The target is a Fis family transcriptional regulator from Burkholderiaceae.

Target sequence: MAGTKRKATRPGANRKPRTKSLLLPMSAQSAREMSLAQHLALAACRADSANRHQINELVRSVYMAYFLQRMGYGDLPFECYEHAEAAFENALAVAAKCGRCIISGQDAPVIERLLALHDQQLSEAPMHRVVEAEKQLRQFLTGTGVSPLVRPKSD

Starting minibinder: MRRFRQVEISADELLRQIRQMYDHGIKNAPPGMRPLIRRYKDAALRRVRRAAKKGDPFSDVFEVV

Folding the sequences together gives this model.
């Protein structure tokens, strides 16, 4: 589960065999649940019926996709990530000014491509890669605030 | 440069926002999809409630810095 959820802490909370479950992708059911939530969030933002939680879900999903791509999962152009980041920055700025959480029809296609990539990543990437990507996302969101996007040298 | 930061949100406000998203999705979904979307709504709400019961002090919300 790639959410922000914490499991209840019990005596021996680390007894789950991490190496065994971490070598496999998440269950198909978990991947489907995440995919539905992400695609619903985009649909809400396109229908002017979203709140900031939906934008936040999309932001998390795109940065997770970026980190997983850096680990070898997927190959969308870097510019897709730049475009999506700018789109989210604009959407959240507009939401702060007028309360409407909208992703424009011009921005939606690139975000949809990234959600489709992320669907594939969740079906293929071993859980230890997803856990590492989540760590990088948390470091970005709680750190001193440099965009995690690093332009490839050849550009 | 920092683009986004986490902002604290109360569990009650997060639950309200999640309900709003899923309720809109249900209203606009084909009738055959509505039970599935309702199931995922309930699961999302349960996850937040469990986190709130544990006293987790931080809920994920992002804002432009």
């Amino acid at each position: 589960m790639a959410g922000t959820k914490r499991k209840a802490t019990r005596p021996g909370a680390n007894r789950k065999p991490r190496t065994k479950s971490l070598l496999l992708p998440m269950s198909a059911q978990s991947a489907r649940e995440m995919s539905l939530a992400q695609h619903l969030a985009l649909a809400a933002c396109r229908a002017d019926s979203a709140n900031r939680h939906q934008i936040n879900e999309l932001v998390r999903s795109v940065y997770m996709a970026y980190f997983l791509q850096r680990m070898g999962y997927g190959d969308l152009p870097f510019e897709c990530y730049e475009h999506a980041e700018a789109a989210f920055e604009n959407a959240l700025a507009v939401a702060a000014k007028c309360g409407r959480c909208i992703i424009s029809g011009q921005d939606a296609p690139v975000i949809e491509r990234l959600l489709a990539l992320h669907d594939q990543q969740l079906s293929e990437a071993p859980m230890h890669r997803v856990v590492e990507a989540e760590k990088q996302l948390r470091q970005f969101l709680t750190g001193t605030g440099v965009s995690p996007l690093v332009r490839p040298k050849s550009d | 440069m920092r683009r986004f930061r986490q902002v604290e949100i109360s569990a009650d406000e997060l639950l309200r926002q999640i309900r709003q998203m899923y309720d809109h999705g249900i209203k606009n979904a084909p009738p055959g999809m509505r039970p599935l979307i309702r199931r995922y709504k309930d699961a999302a709400l349960r996850r937040v409630r469990r986190a709130a019961k544990k006293g987790d002090p931080f809920s994920d919300v992002f804002e432009v810095v």

All structures and outcomes here are computed predictions, untested by experiment.

Problem: Does the binder edit p.His24Trp compromise binding relative to the starting design?

Solution: No, it is a predicted improvement. Binder His24, in the first helix, touches and hydrogen-bonds to target Ser49. Tryptophan keeps both interactions and also covers target Ala43, Ala44 and Ala47, whose small nonpolar side chains probably suit a broad ring. This mutant becomes the template, the best design so far, on which further edits are made.

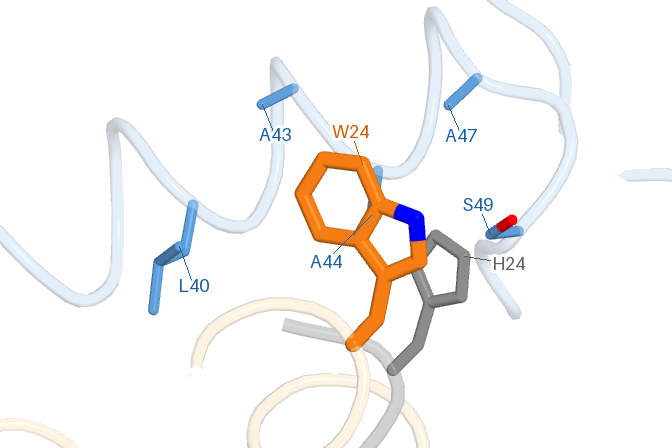
Binder p.His24Trp, old side chain gray and new orange, with target Ala43, Ala44, Ala47 and Ser49 in blue. Dashes in these pictures mark polar contacts in a single prediction; a bond that most other predictions lack is treated as absent in the text.

Problem: How does p.Arg2Gln affect this binder compared with the template?

Solution: It probably matches the template, which stays. Either side chain only grazes the target loop around Gly145, so there seems little to gain or lose.

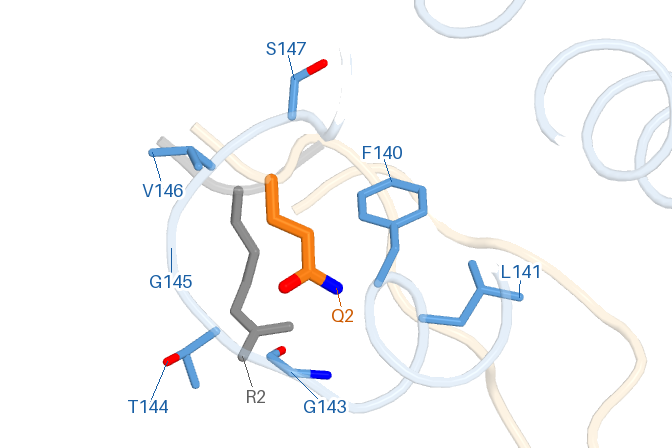
Binder p.Arg2Gln beside target Gly145, Val146 and Ser147.

Problem: Briefly, what does p.Arg3Lys/p.Ala43Arg do to binding?

Solution: It improves predicted binding, and both edits carry forward. Binder Ala43, in the second helix, has no stable partner, whereas arginine reaches target Glu33 and forms a salt bridge. Binder position 3 stays marginal, so the charge pair is the likelier cause, though it is not tested alone.

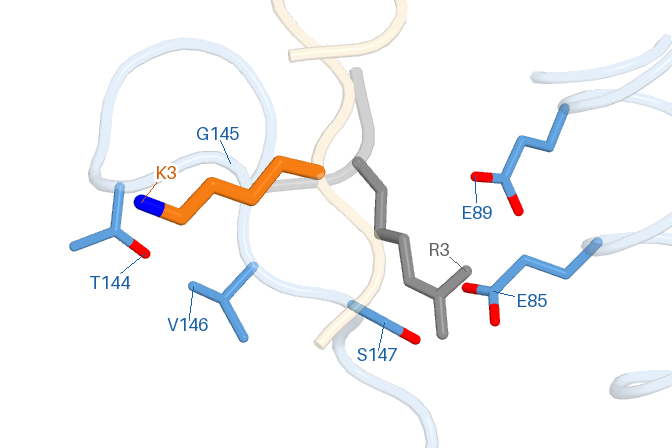
Binder p.Arg3Lys near target Glu89 and Gly145.

Problem: Does p.Leu14Met/p.Phe62Tyr help, hurt or make no difference?

Solution: It hurts in the prediction and is dropped. Binder Phe62 lies against target Asn56, Val59, Arg60 and Leu141. Tyrosine loses the packing with Asn56 and Arg60, plus a backbone hydrogen bond to target Arg52, perhaps because its hydroxyl fits poorly. Binder Met14 also loosens contact with target His53, so either edit could be responsible.

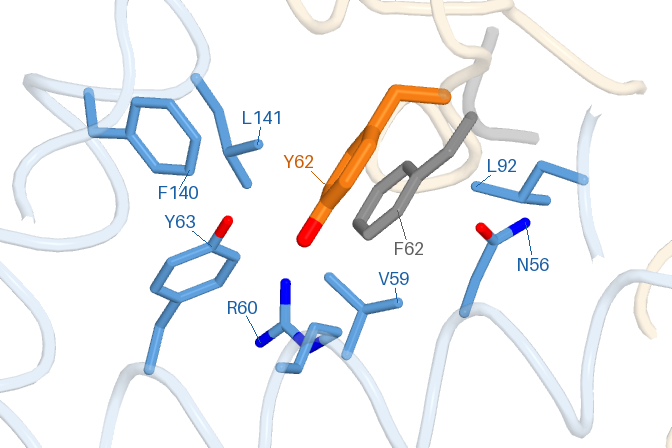
Binder p.Phe62Tyr among target Asn56, Val59, Arg60 and Leu141.

Problem: Would the binder bind better or worse after p.Gln17Asp/p.Val61Ile?

Solution: Better, as modelled, and both edits join the template. Binder Asp17 keeps glutamine's packing against target Asn51 and His53 but loses a hydrogen bond to the His53 backbone. Binder Ile61, like valine, only brushes target Arg52 and Asn56. These contacts do not explain the gain.

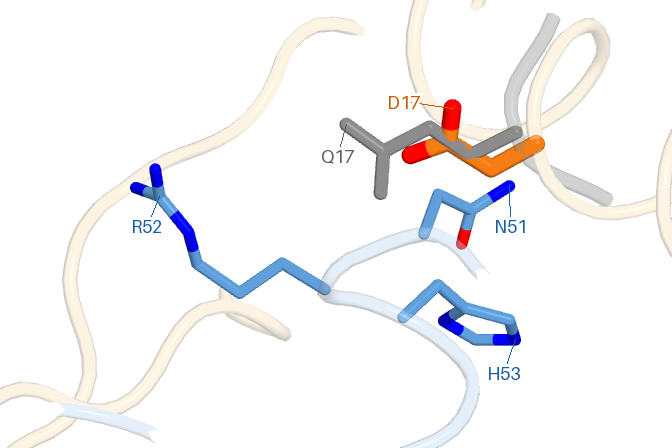
Binder p.Gln17Asp beside target Asn51, Arg52 and His53.

Problem: Does p.Asp60Tyr compromise binding relative to the template?

Solution: No, it is a computed improvement and is kept. Binder Asp60, on the second strand, pairs with target Arg60 but sits near the like charge of target Glu57. Tyrosine instead rests against target Arg52, His53 and Asn56. Broader packing and relief from repulsion plausibly outweigh the lost salt bridge.

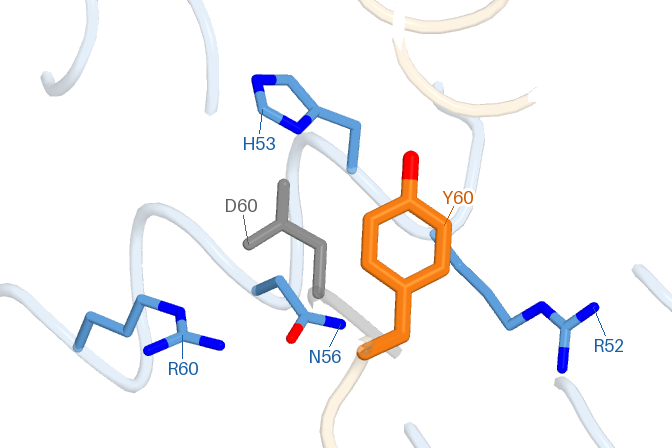
Binder p.Asp60Tyr with target Arg52, His53, Asn56 and Arg60.

Problem: In brief, what does p.Asp17Ser mean for binding?

Solution: It impairs predicted binding, so binder Asp17 stays. Serine still hydrogen-bonds to target Asn51, but its packing moves from there to target His53, and binder Phe4 loses target Tyr63. Aspartate's charge may matter, although no salt bridge supports that reading.

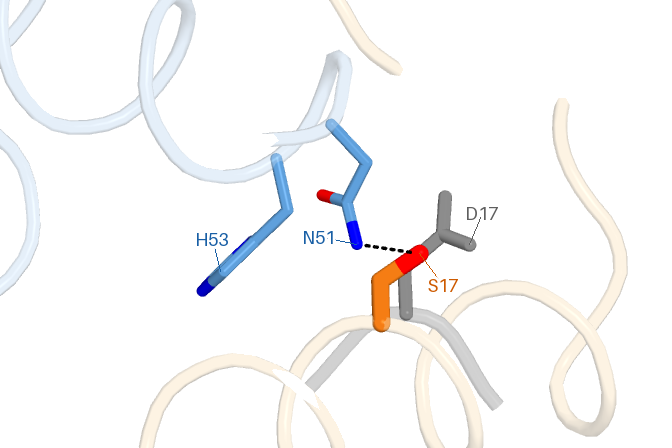
Binder p.Asp17Ser beside target Asn51 and His53.

Problem: Is p.Ser59Glu/p.Glu63Pro helpful, harmful or neutral?

Solution: Helpful, by prediction, and both edits are adopted. Binder Glu63 hardly reaches target Leu92, while proline settles against target Leu92, Ala93 and Ala96, a nonpolar patch that should suit its ring. Binder position 59 keeps its backbone hydrogen bond to target Arg60. Proline looks the likelier contributor, but the edits are not separated.

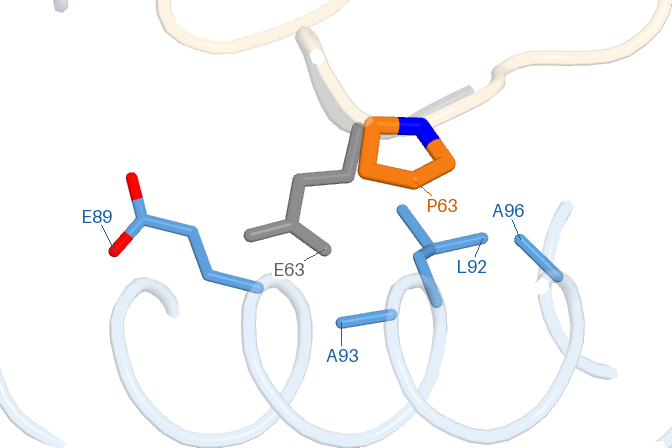
Binder p.Glu63Pro with target Leu92, Ala93 and Ala96.

Problem: How does p.Tyr40Phe compare with the template?

Solution: It probably matches it, and binder Tyr40 is retained. Both rings lie against target Arg32, Glu33 and Leu36, suggesting that the hydroxyl adds little.

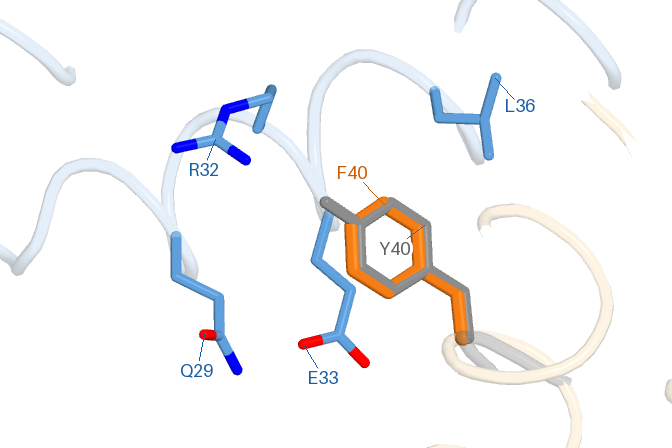
Binder p.Tyr40Phe with target Arg32, Glu33 and Leu36.

Problem: Briefly, how does p.Tyr60Asp/p.Pro63Glu affect binding?

Solution: It greatly impairs predicted binding and is discarded. Binder Asp60 hydrogen-bonds to target His53 and Asn56 but gives up the ring's packing on target Arg52 and His53. Binder Glu63 leaves the nonpolar patch, and the binder shifts. Both edits restore starting residues, and the polar contacts apparently cannot replace the lost packing.

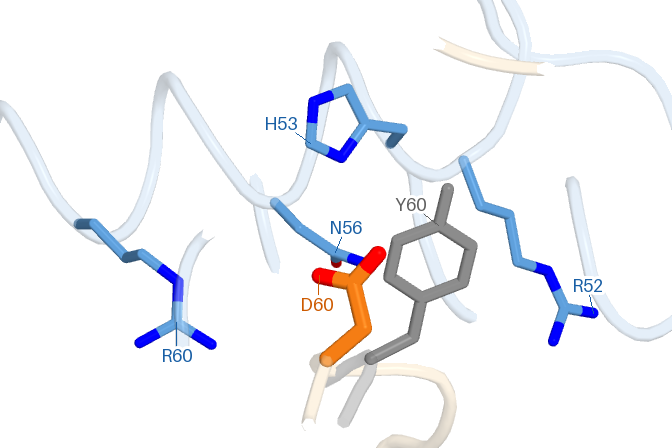
Binder p.Tyr60Asp with target Arg52, His53 and Asn56.

Problem: Does p.Gln6Leu/p.Ile9Val compromise binding?

Solution: No, it is predicted to match the template, which stands. Binder position 6 touches target Leu141 as either glutamine or leucine, so a more hydrophobic side chain brings no evident benefit. Binder position 9 has no lasting target contact either way.

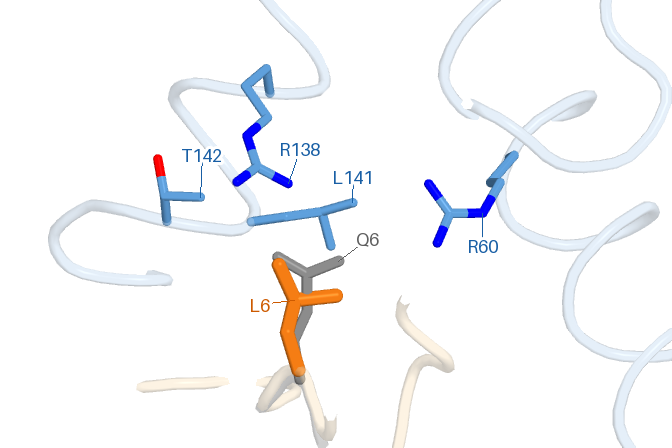
Binder p.Gln6Leu near target Leu141 and Thr142.

Problem: How does p.Ala44Ser/p.Arg47Met measure up against the template?

Solution: It probably underperforms, and neither edit is kept. Binder Arg47 forms a salt bridge with target Glu33; uncharged methionine cannot, and touches target Thr9 instead. Binder position 44 makes only glancing contacts before and after. The lost charge pair is a reasonable suspect, though it is not isolated.

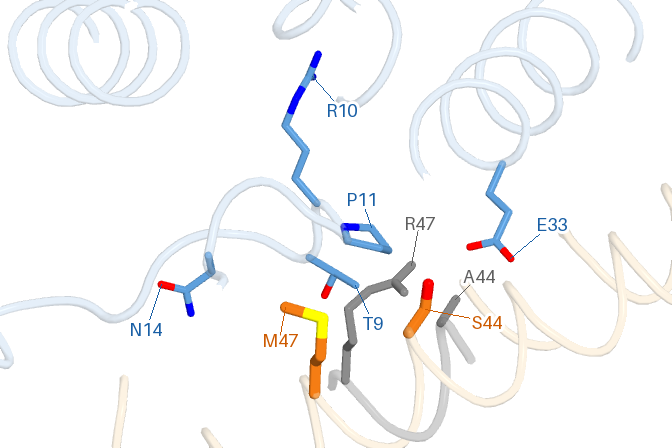
Binder p.Ala44Ser/p.Arg47Met with target Thr9, Pro11 and Glu33.

Problem: In short, what does p.Leu36Glu do to binding?

Solution: It has essentially no predicted effect, so the template holds. Binder Leu36 has no stable target partner, while glutamate forms a salt bridge with target Arg32. However, binder Tyr40 loses that same arginine and binder Trp24 loses target Ala47, which may cancel the gain.

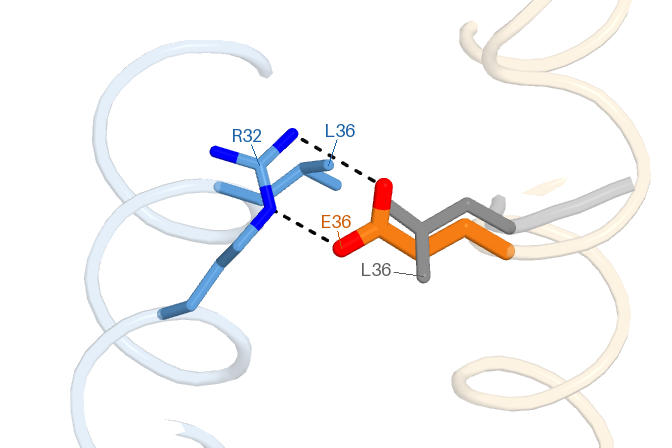
Binder p.Leu36Glu near target Arg32 and Leu36.

Problem: Does p.Phe4Ile/p.Met21Val help, hurt or leave binding alone?

Solution: It hurts badly in the prediction and is rejected. Binder Phe4 touches target Tyr63, Glu89, Leu92 and Phe140; isoleucine loses the last two, though it gains target Glu85 and a backbone hydrogen bond. At binder position 21, the shorter valine trades target Ala37 and His53 for Leu40, keeping Gln54. The binder shifts, perhaps because these branched side chains fill the surface differently.

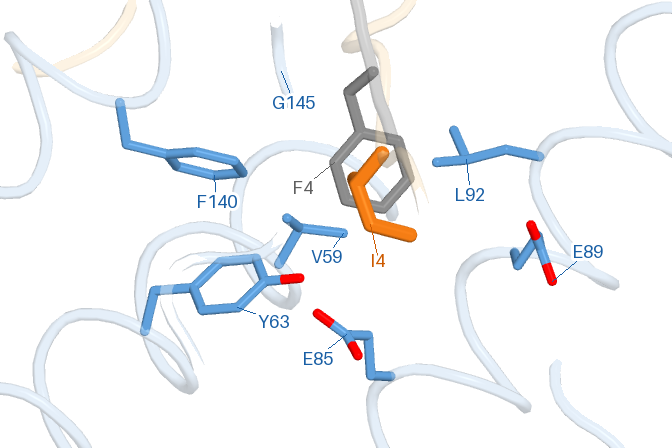
Binder p.Phe4Ile among target Tyr63, Glu89, Leu92 and Phe140.

Problem: Would binding be better or worse after p.Phe4His/p.Phe62Glu?

Solution: Neither; it is expected to be similar, and the template remains. Binder His4 keeps target Phe140 and hydrogen-bonds to the backbone of target Leu141, while binder Met1 takes over target Tyr63 and Glu89. Binder Phe62 by now touches only target Arg52, with which glutamate forms a salt bridge. These replacements may offset the lost packing.

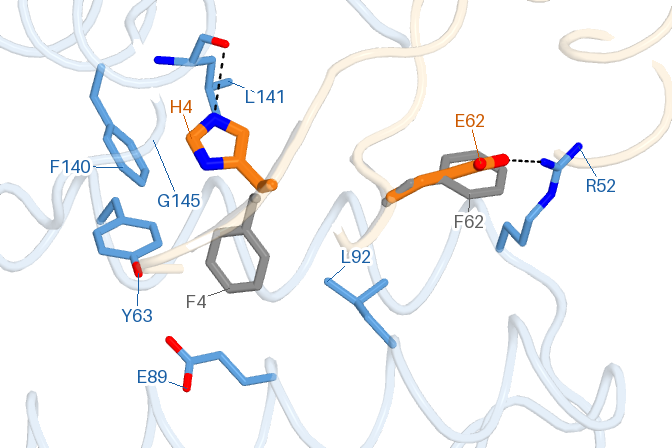
Binder p.Phe4His/p.Phe62Glu with target Arg52, Phe140 and Leu141.

Problem: Does p.Gln6Pro/p.Gly25Ala compromise binding?

Solution: Yes, severely, as computed, so it is set aside. Binder Pro6 still touches target Leu141, and binder Ala25 firms up a faint contact with target Leu40, yet the binder repositions and loses contacts on both helices. Proline may distort the first strand, or the added methyl may crowd the interface; this mutant cannot tell us which.

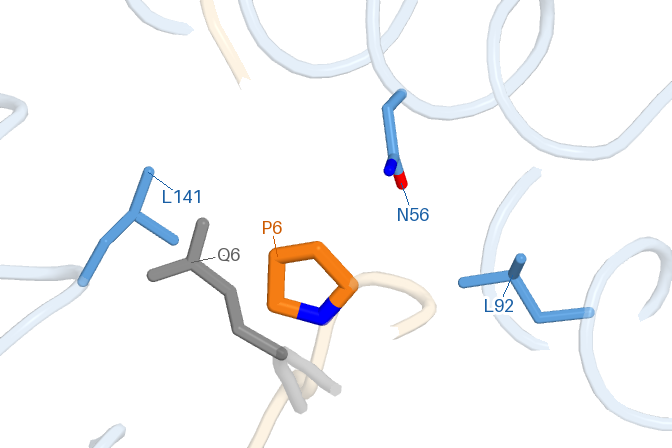
Binder p.Gln6Pro, with the old binder laid onto the new pose, near target Asn56, Leu92 and Leu141.

Problem: How does p.Trp24Phe/p.Tyr60His fare against the template?

Solution: It probably falls short and is not kept. Binder Phe24 still covers the target alanines but loses target Leu40 and the hydrogen bond to target Ser49. Binder His60 retains target Asn56 while losing Arg52 and His53. Both smaller rings cover less surface, and either may contribute.

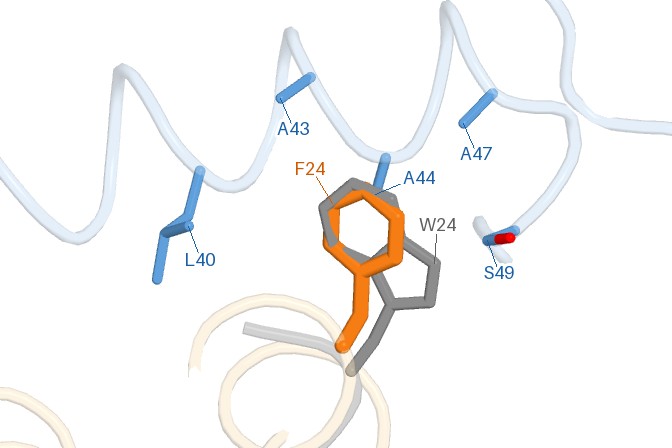
Binder p.Trp24Phe with target Leu40, Ala43, Ala44, Ala47 and Ser49.

Problem: Briefly, what does p.Glu8Pro do to binding?

Solution: No real effect is predicted, and the template is unchanged. Neither residue at this position on the binder's first strand holds a contact with the target.

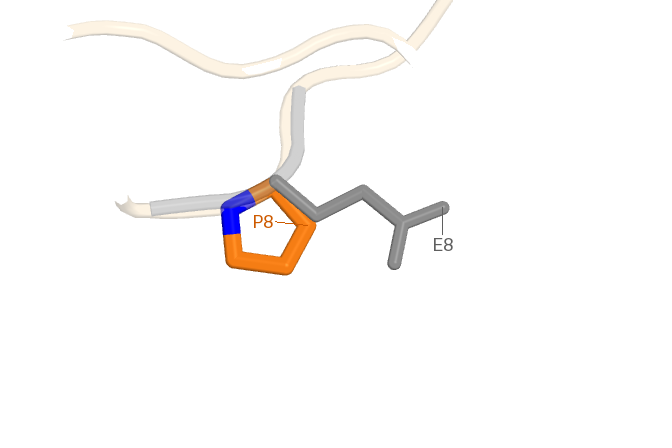
Binder p.Glu8Pro, with no target residue near enough to draw.

The best design overall carries p.Arg3Lys/p.Gln17Asp/p.His24Trp/p.Ala43Arg/p.Ser59Glu/p.Asp60Tyr/p.Val61Ile/p.Glu63Pro. It is predicted to bind far better than the start, with a confidently modelled interface.

Its sequence: MRKFRQVEISADELLRDIRQMYDWGIKNAPPGMRPLIRRYKDRALRRVRRAAKKGDPFEYIFPVV

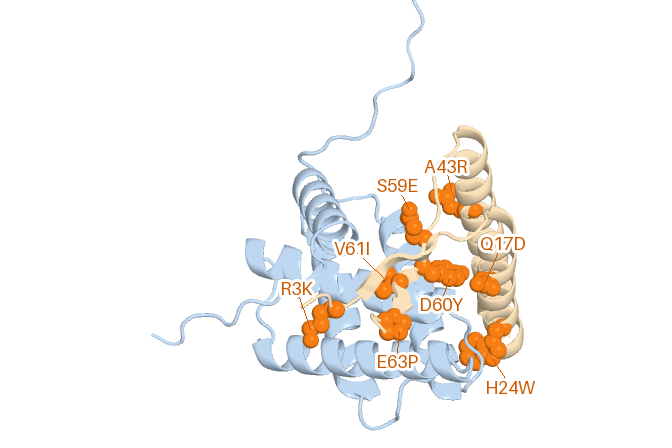
The final complex, target pale blue and binder pale orange, with side chains that differ from the start as orange spheres.

So what does this target want? The predictions most clearly favor large aromatic residues at two binder positions, each supported by a single edit: Trp24 over the target's alanine patch and Ser49, and Tyr60 against target Arg52, His53 and Asn56. They also prefer aspartate to serine at binder position 17, beside target Asn51. Paired edits suggest a compact nonpolar residue, binder Pro63, against target Leu92, Ala93 and Ala96, and positive charges, binder Arg43 and Arg47, facing target Glu33.

Further modelled packing comes from binder Phe4, Met21 and Tyr40, where phenylalanine serves equally well. Binder Ile61 ends up against target Asn56, Val59, Arg60 and Leu141, the site that binder Phe62 initially occupies.

The predictions disfavor shrinking the rings at binder positions 24 and 60 together, returning acids to 60 and 63, combining Ile4 with Val21, and combining Pro6 with Ala25. An added salt bridge or a more hydrophobic side chain is no guarantee of better predicted binding; what seems to count is the net gain across the whole interface.